User: What surface does this minibinder cover on the YtkA-like protein from Paenibacillus?

Target: MPNTAWLRLFGLGAMIVLGTWFGLRQFAATSPQFPPVSDFMVEGYRIQVSLYPSPTRALKPGTFTVTLRDAAGRLVSGATGAATISMPQMLCGASPFTLTETEAGRYVGEGIPLMAGSSVADVSMTTGDKSLRVRFPFAAVR

Starting binder: PEEYKKEMFERAAKQQMAAIAATARELAAALREPGGSEETRRRIRNLLFLLFNHIYNLFYLIYDYKYN

A model of the two together, with the target as the first chain:
């Protein structure tokens, strides 16, 4: 037999618990300062990752720009790029996104962090038969 | 434009629903373990907080999309 009173009580209880929990979470959501641009040296390549805005907002797209240079300092075009946002201290959902070349050696993608706090973008660039991976720390705020 | 806003919403909602499912699976696995250890109780508590946070974020996404 359907029990609409039970469903109403369960729904009200769940809403109260969620509201109280999120209220407490608002005071715990603190973001450390991260530089908006980071440089990495990987297997002779120079990878520069930047984020705008920095800090970015949770549940909103932030723009990640990756510049890839070889050992001679020349811009490397034709690479394939992807990134995944996650939080290293939490079992939270991954937020993958692609990086698209907009100019020679410049790759842009939009990532959506799922939570406020300290996050990491694991950026993977594939050029030729090499796979280059860097971890870009950043902050998302509410 | 409206098409970009819709695309970003759909992507964020899909990712948020995947996070809810993954957290629920981890919670179910933790509940199947023999109970009583401090580590297991702490893991269950943390997974509950994560699950509620993901559900709230999905609700916020839907509200924000509908009214903005």
């Amino acid at each position: 037999m359907p029990n609409t009173a039970w469903l109403r009580l369960f729904g009200l209880g769940a809403m109260i618990v969620l509201g109280t929990w999120f209220g407490l979470r608002q005071f715990a959501a603190t973001s450390p300062q991260f530089p908006p641009v980071s440089d990495f040296m990987v297997e002779g390549y120079r990878i520069q990752v930047s984020l705008y805005p920095s800090p970015t907002r949770a549940l909103k797209p932030g723009t990640f720009t990756v510049t890839l240079r070889d050992a001679a300092g020349r811009l490397v075009s034709g690479a394939t790029g992807a990134a995944t946002i996650s939080m290293p201290q939490m079992l939270c959902g991954a937020s993958p996104f692609t990086l698209t070349e907009t100019e020679a050696g410049r790759y842009v993608g939009e990532g959506i962090p799922l939570m406020a706090g300290s996050s990491v973008a694991d950026v993977s660039m594939t050029t030729g038969d090499k796979s280059l991976r860097v971890r870009f720390p950043f902050a998302a705020v509410r | 434009p409206e098409e970009y806003k819709k695309e970003m919403f759909e992507r964020a909602a899909k990712q948020q629903m995947a996070a809810i499912a993954a957290t629920a699976r981890e919670l179910a696995a933790a509940l199947r373990e023999p109970g009583g250890s401090e580590e297991t109780r702490r893991r269950i508590r943390n997974l509950l907080f994560l699950l509620f946070n993901h559900i709230y974020n999905l609700f916020y996404l839907i509200y924000d999309y509908k009214y903005n």

Advisor: Its two helices cover a largely hydrophobic patch of strands and loops, including target L59, P61, I112, L114 and M115. All structures and outcomes here are computed, and none comes from an assay. The baseline is the best design so far, initially this one.

User: Describe how a candidate with R11→Y, E26→Y, F52→Y and Y56→F binds compared with the baseline.

Advisor: Binder R11 hydrogen-bonds to the target's E110 backbone and rests against its I112. Binder E26 and F52 meet target L91 and L18 respectively, while Y56 grazes target R142. Predicted binding is far weaker. No reliable pose emerges, and no single change can be blamed.

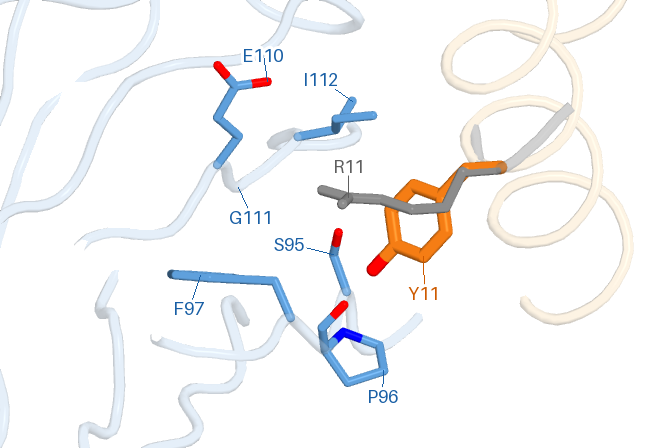
R11→Y is overlaid on the earlier pose, with the old side chain gray, the new one orange and target residues, including E110 and I112, blue. Only one of the repeated predictions is pictured each time, with dashes for its possible hydrogen bonds; the description keeps to bonds found in a majority of the models.

User: If the baseline acquires K6→R, which way does binding move?

Advisor: Binder K6, in the first helix, has no lasting target contact. Predicted binding stays about flat. Arginine finds no partner either, so lysine stays.

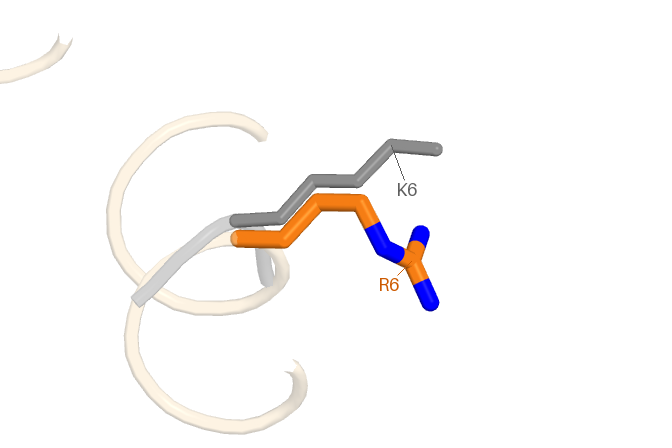
K6→R is shown with no target residue close enough to draw.

User: Predict the effect of R11→S, Q16→M, E26→D and L61→F on complex formation.

Advisor: Besides the R11 and E26 contacts, binder Q16 brushes target L59 and L114, and binder L61 leans on that same L59. Complex formation is predicted to be strongly disfavoured. Without a dependable pose, the cause is unresolved.

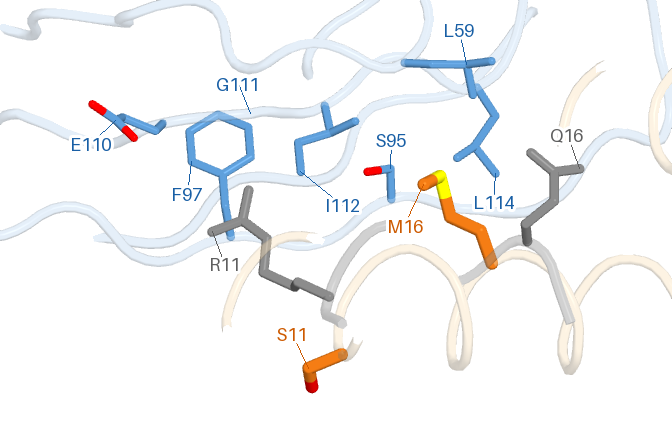
R11→S and Q16→M are overlaid on the earlier pose near target L59, E110 and I112.

User: Would A12→L tighten or loosen the grip?

Advisor: Binder A12 sits against target I112. The predicted grip loosens greatly, with no settled pose. Leucine is probably too bulky for this space.

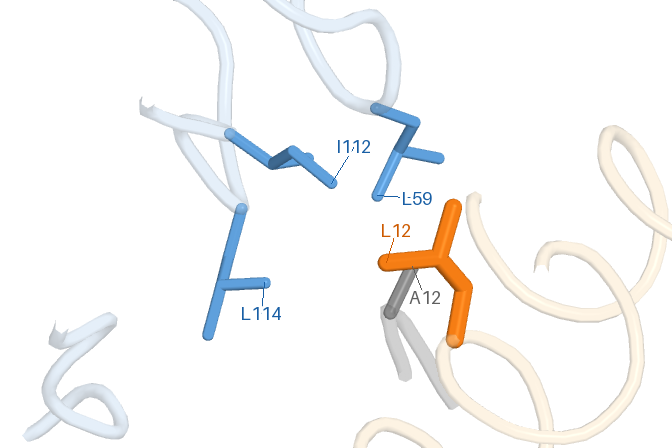
A12→L appears beside target L59, I112 and L114.

User: How does the E26→R candidate bind compared with the baseline?

Advisor: Binder E26 lies against target L91. Modelled binding is weaker, and the placement is uncertain. Charge reversal may matter, though a leucine contact does not explain why.

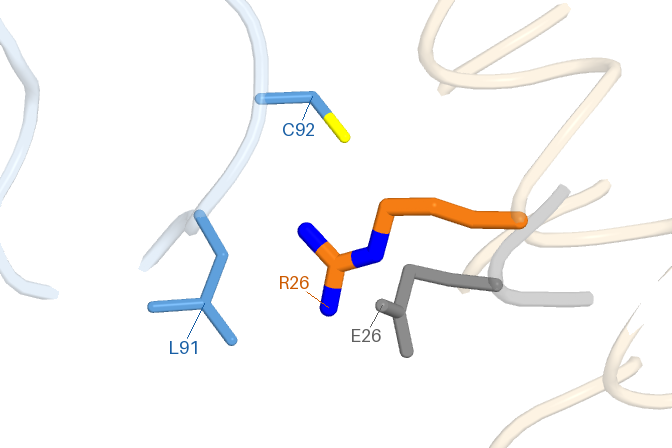
E26→R appears beside target L91 and C92.

User: Suppose the baseline gains R11→Q, A12→K, L50→A and L61→F. Where does binding go?

Advisor: Binder R11 and A12 share target I112, L50 touches target L91 and M115, and L61 meets target L59. Predicted binding falls steeply, leaving no trustworthy pose. Crowding at position 12 is one plausible contributor.

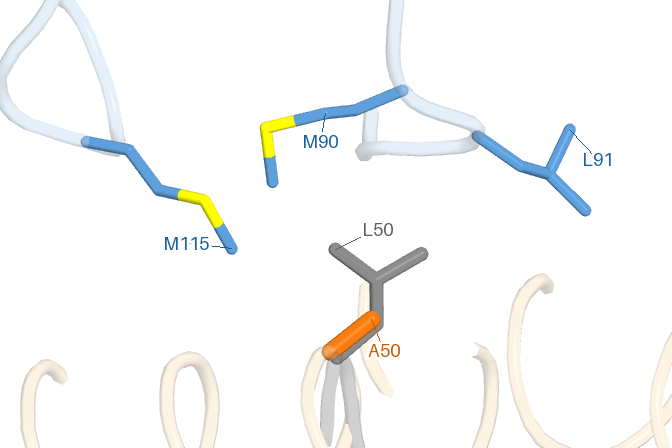
L50→A is overlaid on the earlier pose near target M90, L91 and M115.

User: What does R11→K do to complex formation?

Advisor: The binder's arginine holds the target's E110 backbone and I112. Complex formation is predicted to be heavily disfavoured, with no clear pose. Lysine keeps the charge, so arginine's reach or hydrogen-bonding geometry probably matters.

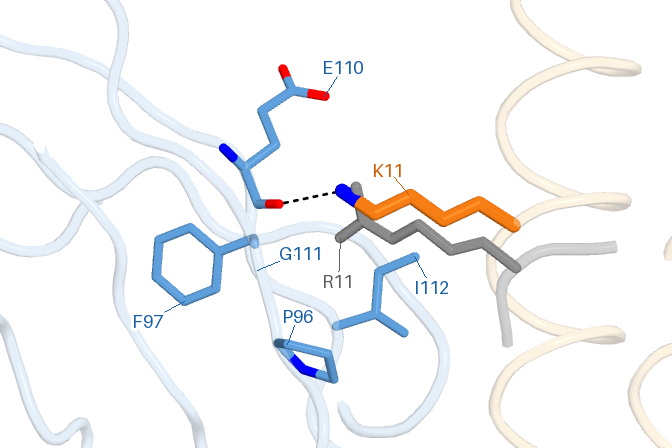
R11→K appears beside target P96, E110 and I112.

User: Would Y4→R, F49→I, F52→Q and L61→F tighten or loosen the grip?

Advisor: Binder Y4 skims target P61 and E110, F49 has no regular partner, and F52 and L61 meet target L18 and L59. The expected grip is far looser. The pose is unreliable, and the changes' effects cannot be separated.

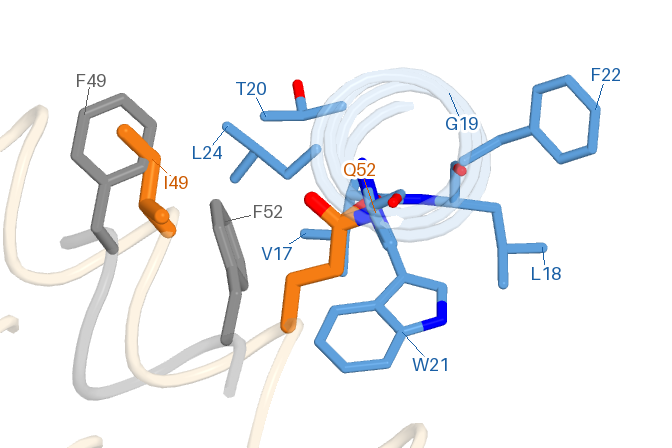
F52→Q and F49→I appear near target L18, W21 and F22.

User: Describe how the Q15→L candidate compares with the baseline.

Advisor: Binder Q15 hydrogen-bonds to target S95 and the P96 backbone, and lies against target S95 and L114. The candidate is predicted to bind more tightly and becomes the baseline. Leucine gives up the hydrogen bonds but keeps the packing, suggesting that a nonpolar side chain is easier to bury here.

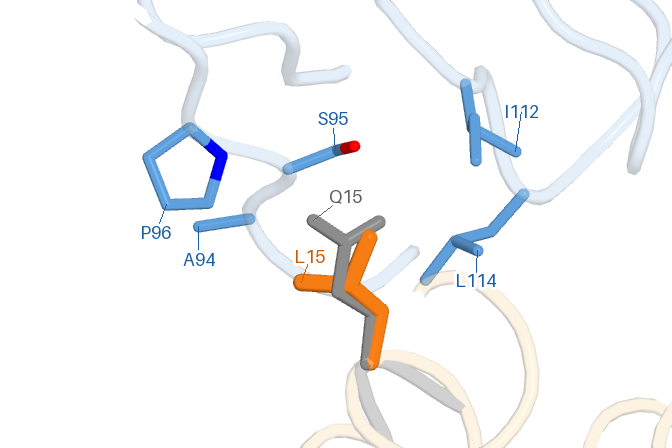
Q15→L appears beside target S95, P96 and L114.

User: If this baseline acquires R11→Q, which way does binding move?

Advisor: Binder R11 still engages the target's E110 backbone and I112. Computed binding moves sharply downward. Glutamine keeps the I112 contact but loses the hydrogen bond, a likely cause. Binder L50 and H54 also lose contacts around target L91 and C92.

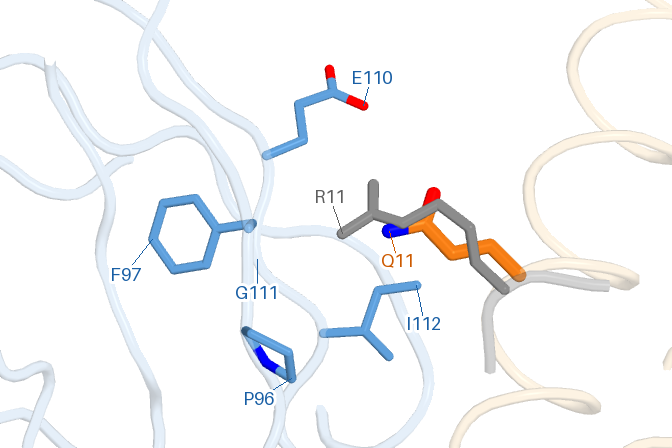
R11→Q appears beside target P96, E110 and I112.

User: Predict complex formation with Y4→W, M8→I, Y60→R and D64→E.

Advisor: Binder Y4 grazes target P61 and E110, M8 rests on target P61, Y60 meets target L59, and D64 forms a salt bridge with target K60. Formation is predicted to be strongly disfavoured. No dependable pose shows which change hurts.

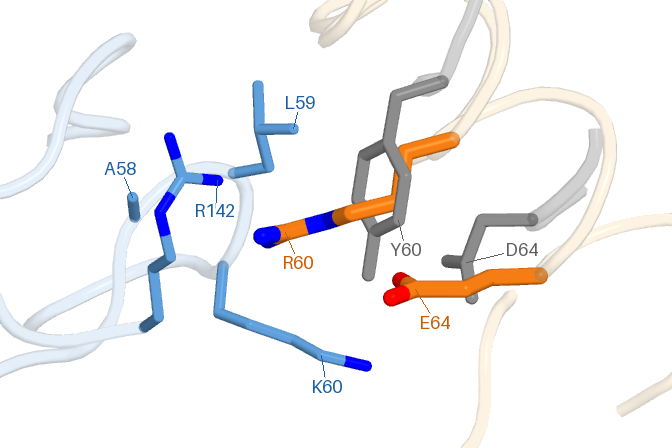
Y60→R and D64→E appear near target L59, K60 and R142.

User: Does L48→R tighten or loosen the grip?

Advisor: Binder L48, in the second helix, makes no sustained target contact. The predicted grip tightens, and the change joins the baseline. Arginine has no steady partner either. Elsewhere, binder T23 gains target C92, while binder L50 and H54 lose contacts around target L91 and C92. These shifts do not clearly explain the gain.

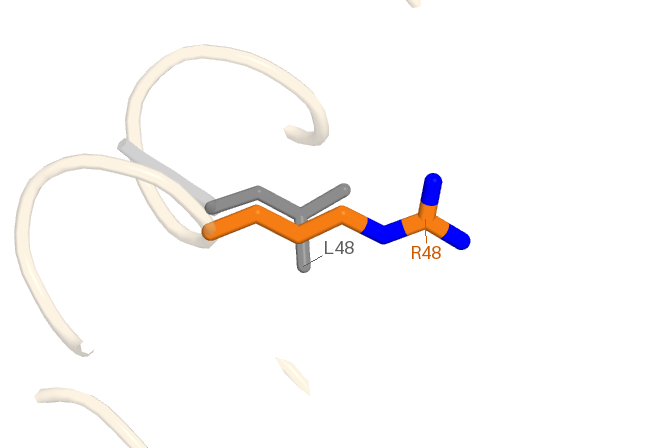
L48→R is shown with no target residue within drawing range.

User: How does the H54→M candidate compare?

Advisor: Binder H54 only brushes target C92, G93 and M115. Predicted binding is about the same, so the baseline stands. Methionine reaches target M90, and binder R11, A12 and Q16 gain contacts while Y4, L15 and T23 lose some, perhaps cancelling out.

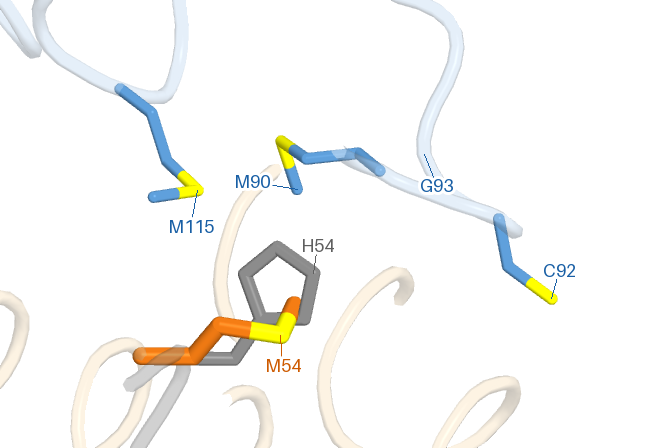
H54→M appears beside target M90, C92 and M115.

User: If the baseline takes on A19→L, H54→M, Y56→E and N57→D, where does binding go?

Advisor: Binder A19 and H54 lightly touch the target loop at C92 and G93, and Y56 has no steady partner. Binder N57 contacts target L59 and hydrogen-bonds to the target's L114 backbone and R142. Predicted binding rises, and all four changes are kept.

L19 now nestles against target C92 and L114, and M54 against target M90 and M115, while E56 and D57 form salt bridges with target R142. Fuller packing and charge pairing plausibly help, but no single change earns the credit, and H54→M alone makes little difference.

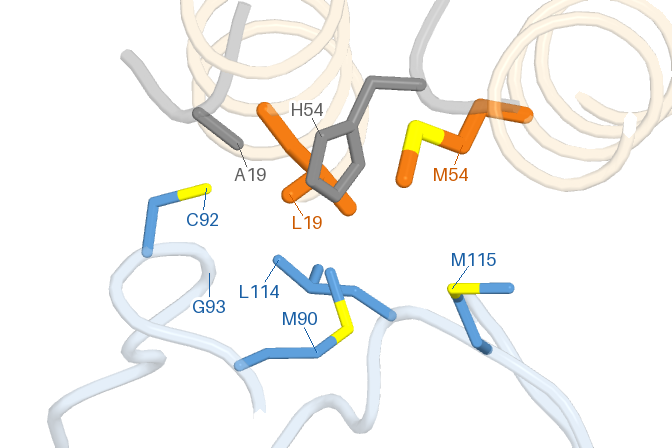
A19→L and H54→M appear near target M90, C92, L114 and M115.

User: Predict the effect of L61→F on complex formation.

Advisor: Binder L61 rests on target L59. Formation is predicted to be strongly disfavoured. Phenylalanine still meets L59, and binder N53 gains a hydrogen bond to target R25, so the contacts leave the drop unexplained. The rigid ring may fit poorly.

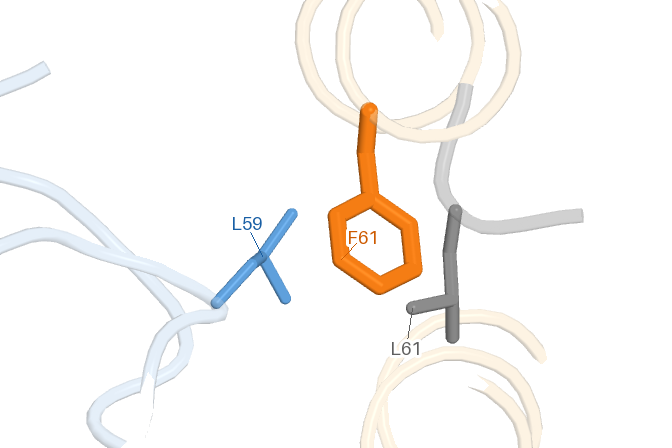
L61→F appears beside target L59.

User: Would R11→M, A22→M, E26→L and L50→Y tighten or loosen the grip?

Advisor: Binder R11 now bonds to the target's P96 and E110 backbones. Binder A22 and L50 meet target C92 and M115, and E26 skims target L91. The modelled grip loosens greatly, with no credible pose. Losing arginine probably contributes, given the single changes at that position.

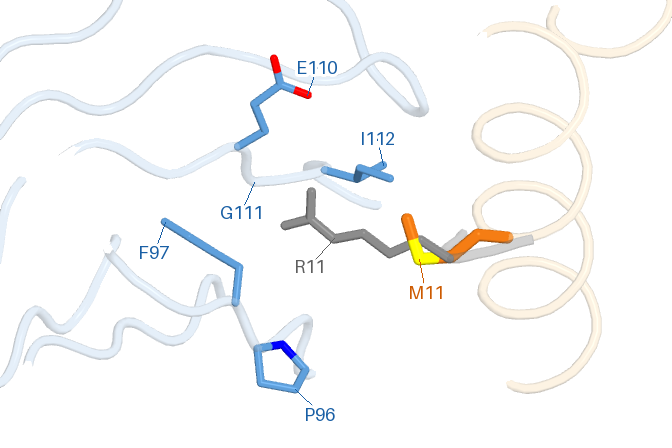
R11→M appears beside target P96, E110 and I112.

User: Which design comes out best?

Advisor: The one carrying Q15→L, A19→L, L48→R, H54→M, Y56→E and N57→D. It is predicted to bind far better than the start, with a confidently modelled interface.

Final binder: PEEYKKEMFERAAKLQMALIAATARELAAALREPGGSEETRRRIRNLRFLLFNMIEDLFYLIYDYKYN

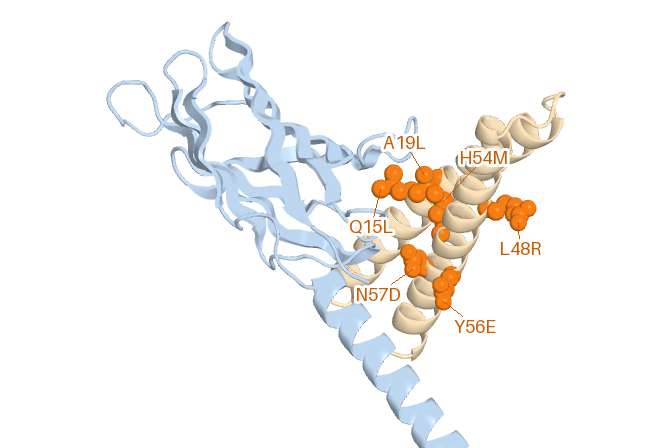
The final complex shows the target in pale blue, the binder in pale orange and the changed side chains as orange spheres.

User: What does this target want from a binder?

Advisor: On the first helix, the predictions favour arginine at 11, bonding to the target's P96 and E110 backbones, and a small residue at 12 against target L59 and I112. Leucines at 15 and 19 cover target L114, and binder M8 covers target P61.

On the second helix, the favoured design sets nonpolar residues at 50 and 54 against target M115, and leucine at 61 against target L59. Acidic residues at 56 and 57 pair with target R142, and another at 64 with target K60, though their separate contributions are unknown. Arginine at 48 is preferred to leucine despite lacking a steady contact.

The predictions argue against replacing binder R11, even with lysine, and against leucine at 12, arginine at 26 or phenylalanine at 61.